# Nanobody substitutions at the surface of a winged helix-turn-helix domain

A surface that mixes nonpolar helix side chains, charged residues and exposed loop backbone poses a chemical problem: a binder must cover the nonpolar parts without stranding polar groups away from water. The target, a winged helix-turn-helix domain-containing protein from Coriobacteriales, presented such a site. All structures and binding effects described here were computed, not measured in a laboratory.

Target sequence: MNGRPVELARKDFDIVALLAKRPGQVFDRAMVHDLAWDEPGDPSVVTEHIRRIRRAFAQAGCETDPIATQWGVGYSWRA

Starting nanobody: DVQLVESGGGLVQPGGSLRLSCAASESLFSRIYVAWYRQGPGEQRELVAVILPNGITIYADSVKGRFTISRDNAKNMVYLLMSNLRPEDTAVYYCNRAEYDPWGQGTQVTVSS

This is the structural model for those sequences.
């Protein structure tokens, strides 16, 4: 499976870049939005972006989801 | 905890190619993600490409189709093959697992006629 690229839209890539640089750190939806968007907005959109990111990894054949949900708290890149 | 060392940079003409190397001395190398970042003059460090332990790759749009990240777990190496280089690819390139780990000195890539 070496070398198979994941196809991500720009905002989804920005979220991955945010999470992956600090593996294990939990970001709640507001933090993800504040850090990945240039403008204020509704943090609830983050949930849909995470779903799209997970789908993209699954479609590329990634059996282990690299994003962990910390229920009631937020998301992290698996350390 | 994980020490990564970059090499392979240099001066190259536009359209040229260069292969960067990222060497680890850590026995856990096969279990970690490795990412290449770059920092141009006066800019923030930006993510260029990621390779997961299972070999899945992610690329920034600016390098997609031109750069290829790969790993050789037997040698504890990650590579970034850069093709069709442009002046805007000029930067210090770093490989790292996480920003809270120590950054290496990086390897300078200069694309200039």

Numbering is sequential along each chain, not by an antibody scheme. Initially, the binder's CDR2 paired with the target's N-terminal backbone and rested against its V6, F13 and F57, while CDR3 met target residues K21 to P23. Each mutant was built on, and compared with, the running best, beginning with this design.

## 1. I56Y

The binder substitution I56Y ranked far lower. In CDR2, I56 had packed against target F57, A60 and C62, whereas the mutant had no reliable pose. Tyrosine's hydroxyl may have been awkward on this largely nonpolar patch.

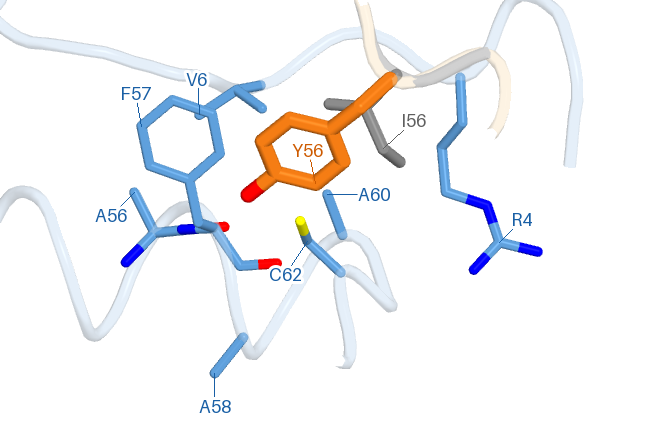
I56Y, overlaid on the earlier pose near target F57, A60 and C62, with the old side chain gray, the new one orange and target residues blue. Only one of the repeated predictions is pictured each time, with dashes for its possible hydrogen bonds; the discussion ignores those that don't recur across predictions.

## 2. I56Y and A98L

Pairing I56Y with A98L was predicted to be strongly deleterious. Leucine enlarged a CDR3 side chain that had touched target P23, but did not rescue the tyrosine mutant, and the binding mode remained uncertain.

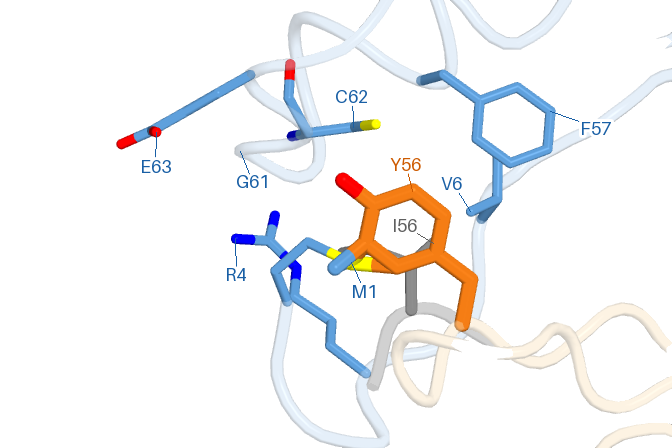
I56Y near target V6, F57 and C62.

## 3. E99D

With E99D, predicted binding was weaker. CDR3 residue E99 had formed a salt bridge with target R22 and a backbone hydrogen bond with K21. Aspartate kept the charge with less reach, a plausible cause, although no dependable pose was available to confirm it.

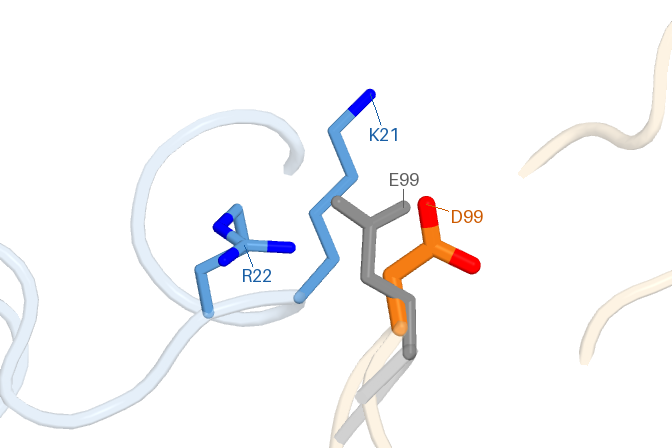
E99D, overlaid on the earlier pose beside target K21 and R22.

## 4. I56K and Y100L

The I56K/Y100L mutant ranked much lower and could not be placed confidently. Lysine brought charge to a nonpolar contact, while leucine could not reproduce the hydrogen bond from CDR3 residue Y100 to the target's P23 backbone. Either could have been responsible.

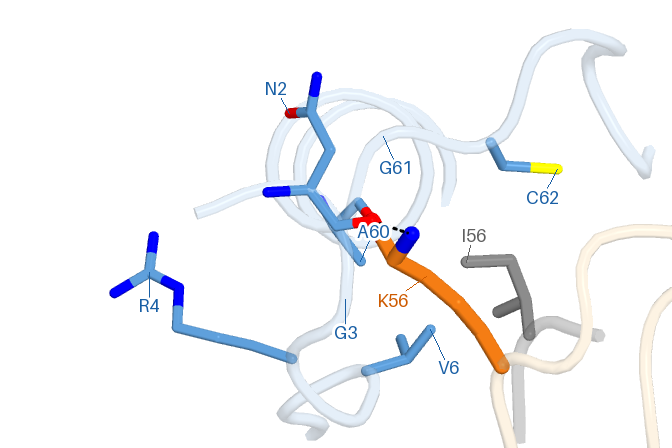
I56K near target R4, V6, A60 and C62.

## 5. L52F, I56Y and A98L

Combining L52F, I56Y and A98L left predicted binding far weaker. L52, in CDR2, had lain against target F57. No trustworthy pose emerged, and since I56Y alone had fared badly, the result said little about the other substitutions.

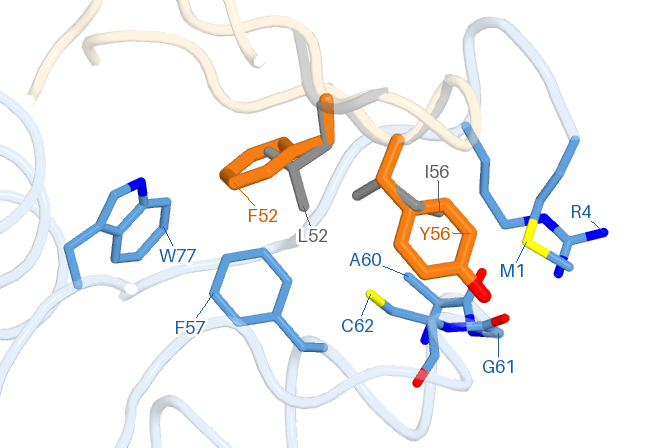
I56Y and L52F, overlaid on the earlier pose near target F57, C62 and W77.

## 6. L52F, N54D and I56Y

L52F, N54D and I56Y together ranked lower, though less severely than the earlier I56Y mutants. Aspartate added charge where CDR2 had only grazed target M1 and C62. The complex was again unresolved, so contacts could not explain the milder loss.

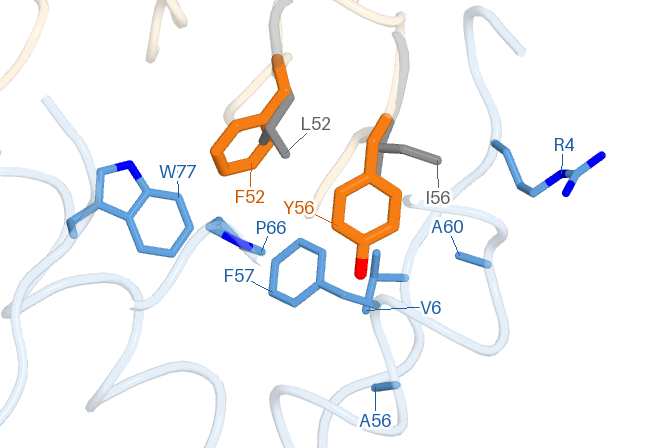
I56Y and L52F, overlaid on the earlier pose near target V6, F57 and W77.

## 7. Y33K and Y59G

Y33K with Y59G was predicted to be deleterious, and gave no convincing pose. The pair removed the rings that CDR1 and CDR2 had placed on target W77 and P5, respectively. Glycine may also have loosened the binder's backbone. The starting design remained the running best.

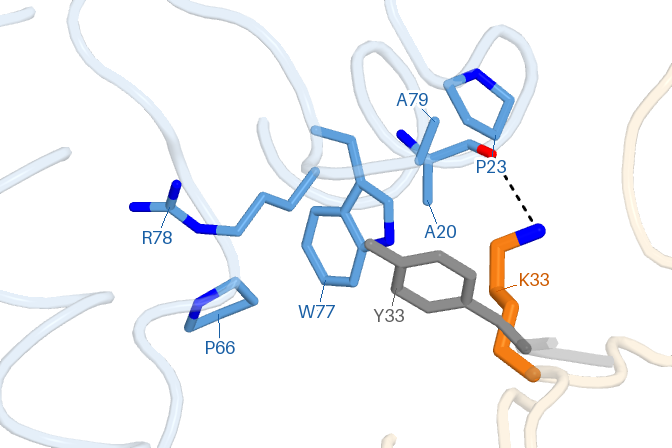
Y33K near target A20, P23 and W77.

## 8. Y33N, L52F and I58V

The Y33N/L52F/I58V mutant ranked higher and became the running best. N33 scarcely reached target W77, but F52 now packed against it as well as F57, suggesting that one ring had taken over from another. The smaller V58, in CDR2, kept target V6, F13 and F57 and added L8. Individual contributions were not separable.

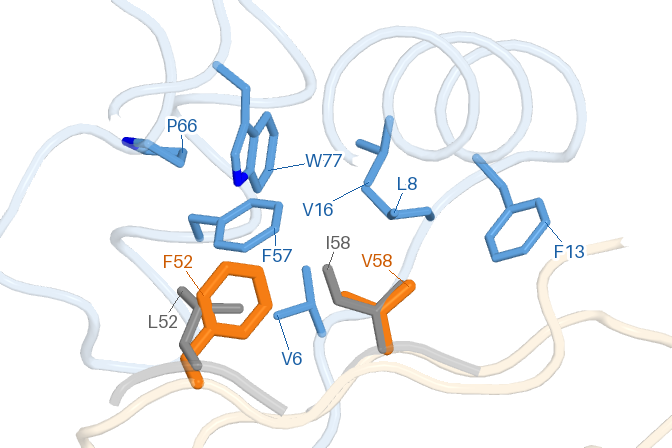
I58V and L52F among target L8, F13, F57 and W77.

## 9. T57E and A98N

Predicted binding was weaker after T57E and A98N. Binder E57 retained backbone hydrogen bonds to target R4 and V6 and touched G3, and N98 added contact with K21. However, binder G55 lost its hydrogen bond to G3 and V58 lost V6, which suggested disturbed CDR2 pairing.

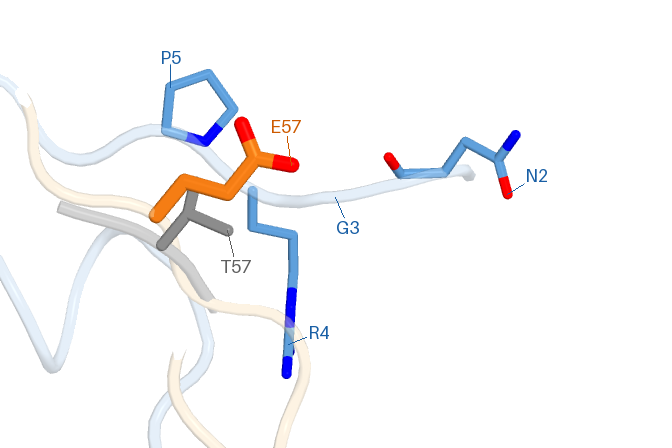
T57E beside target G3, R4 and P5.

## 10. I51V and F52Y

I51V plus F52Y ranked far lower, with no credible pose. CDR2 residue I51 had only brushed target N2, whereas F52 had packed against F57 and W77. A hydroxyl in that aromatic cluster was the likelier cause, but was not tested alone.

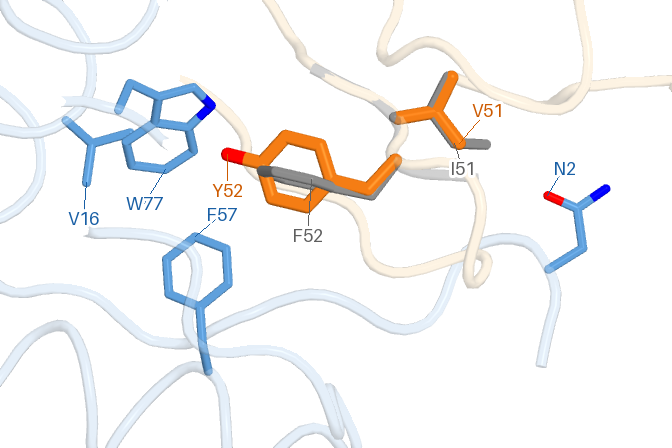
F52Y and I51V, overlaid on the earlier pose near target N2, F57 and W77.

## 11. G55W and E99D

G55W and E99D were jointly predicted to be highly deleterious, and the pose was indeterminate. Tryptophan replaced a glycine whose backbone had bonded to target G3, possibly crowding that pairing. E99D had already been unfavorable alone, so the loss could not be assigned to tryptophan.

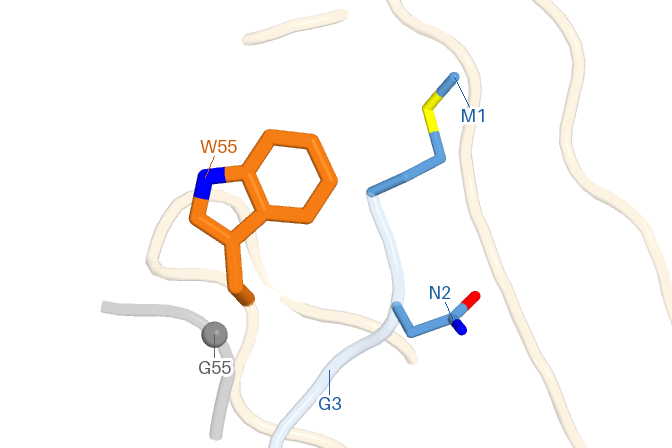
G55W near target M1, N2 and G3.

## 12. I56F and T57S

With I56F and T57S, predicted binding was much stronger, and both were carried forward. F56 kept isoleucine's contacts with target A60, G61 and C62 and extended to R4 and V6. S57 preserved the backbone pairing and added hydrogen bonds to the target's G3 and R4 backbone. Elsewhere, binder N33 and K64 gained bonds to the backbone of target A20 and L8, while Y100 lost its bond to P23. Broader packing and tighter pairing may both have helped.

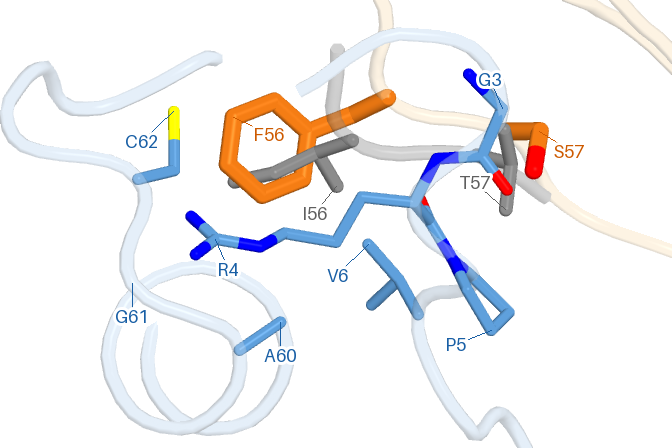
I56F and T57S against target G3, R4, V6, A60 and C62.

## 13. F56Y

F56Y ranked lower. Tyrosine kept the ring's packing and hydrogen-bonded to the backbone of target G61 and C62, but binder S57 lost its side-chain bond to R4. The new bonds perhaps failed to repay the cost of removing the hydroxyl from water, consistent with the earlier I56Y mutants.

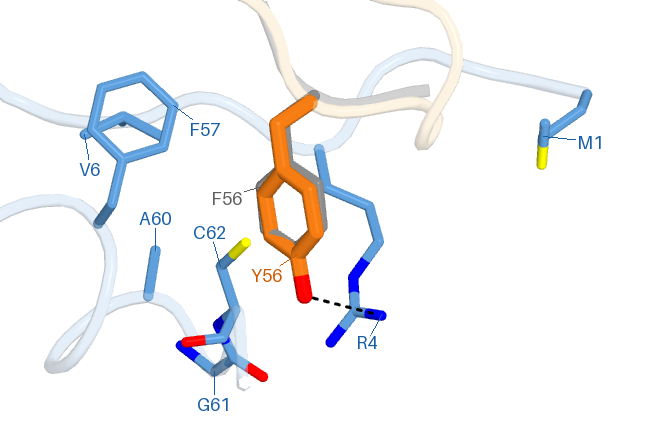
F56Y near target R4, G61 and C62.

## 14. A98L

On its own, A98L was predicted to be beneficial and joined the running best. Alanine had by now only skimmed target K21, whereas leucine packed against A20 and K21. This nonpolar contact apparently outweighed the loss of binder E99's salt bridge to R22 and L47's contact with A17.

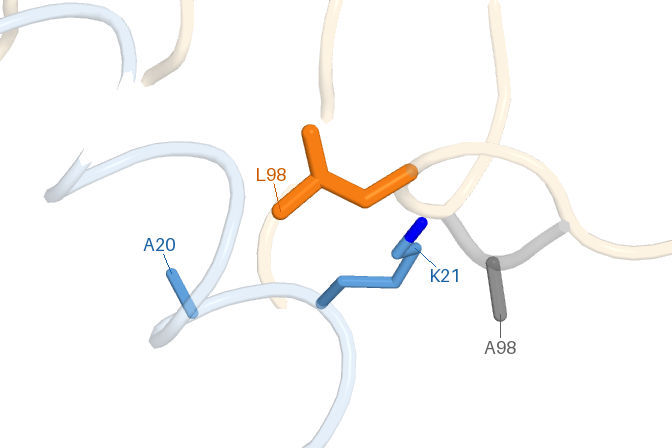
A98L beside target A20 and K21, with the old binder overlaid on the new pose.

## 15. Y59R and L98V

The Y59R/L98V mutant had weaker predicted binding. R59 stayed on target P5 and gained a salt bridge with E7, and V98 still touched A20 and K21, but binder K64 lost its bond to the L8 backbone. The new charge pair thus did not secure a net gain.

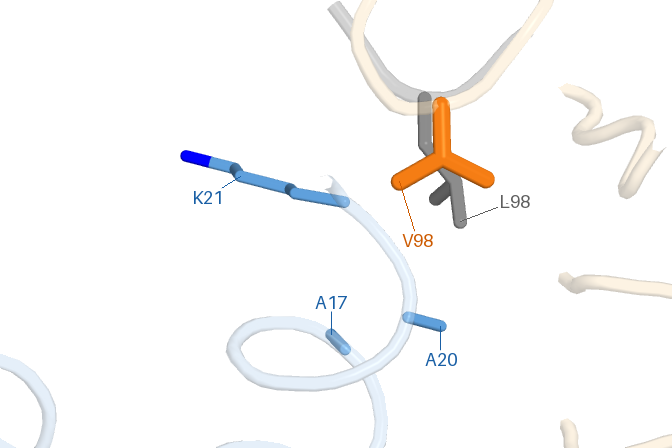
L98V near target A17, A20 and K21.

## 16. Y59F and Y100N

Y59F with Y100N ranked higher, giving a new running best. F59 still packed on target P5, so the hydroxyl appeared dispensable. Y100 had retained only marginal contact with target K21 and R22, whereas N100 hydrogen-bonded to the K21 backbone. The gain could not be credited to either alone.

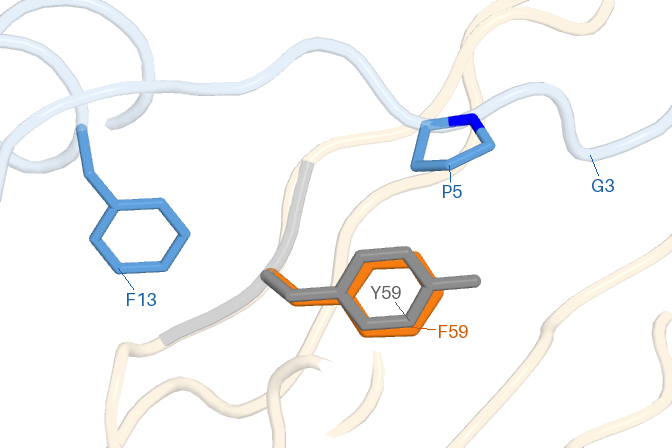
Y59F near target G3, P5 and F13.

## 17. N33D and G55I

N33D and G55I made predicted binding far weaker. Aspartate, whose carboxylate cannot donate a hydrogen bond, lost asparagine's bond to the target's A20 backbone. I55 packed on target M1 and R4 and kept the backbone bond to R4, but lost the one to G3, as did neighboring S57's side chain. Both changes were plausible causes.

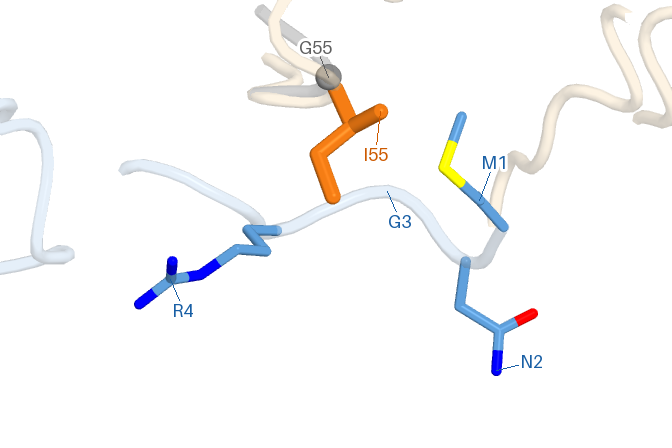
G55I beside target M1, N2, G3 and R4.

## 18. L98V

L98V alone ranked far lower. Valine still contacted target A20 and K21, but binder F52 lost V16, F56 lost M1 and G55 lost its bond to G3, while framework contacts formed near the target's N-terminus. The shorter, β-branched side chain may have shifted the whole binder, since local contacts did not explain the drop.

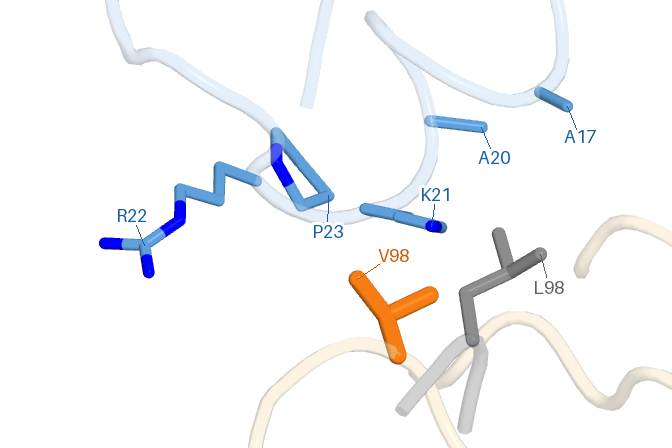
L98V near target A20, K21 and R22.

## What the predictions favor at this site

The best design overall was mutant 16, which ranked far above the start and had a confidently predicted interface. It carried Y33N, L52F, I56F, T57S, I58V, Y59F, A98L and Y100N.

Final sequence: DVQLVESGGGLVQPGGSLRLSCAASESLFSRINVAWYRQGPGEQRELVAVIFPNGFSVFADSVKGRFTISRDNAKNMVYLLMSNLRPEDTAVYYCNRLENDPWGQGTQVTVSS

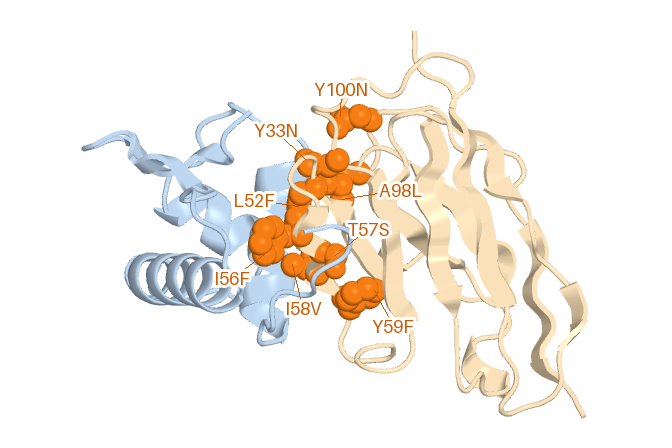
The final complex, with the target pale blue, the binder pale orange and side chains that differ from the start as orange spheres.

The predictions favored an interface centered on CDR2, with small G55 and S57 pairing with the backbone of target G3, R4 and V6. Nonpolar side chains surrounded this pairing: binder F52 on target V16, F57 and W77; F56 between the N-terminal loop and A60 to C62; V58 on L8 and F13; and F59 on P5. Around target A20 and K21, they favored leucine at binder position 98, glutamate at 99 for a salt bridge, and asparagines at 33 and 100 for bonds to the backbone.

The clearest things to avoid, each tested alone, were tyrosine at binder position 56, valine or alanine in place of leucine at 98, and aspartate at 99. Tyrosine at 52, bulk at 55, and charge at 33, 56, 57 or 59 were also disfavored, but only in combinations, which made those conclusions less certain.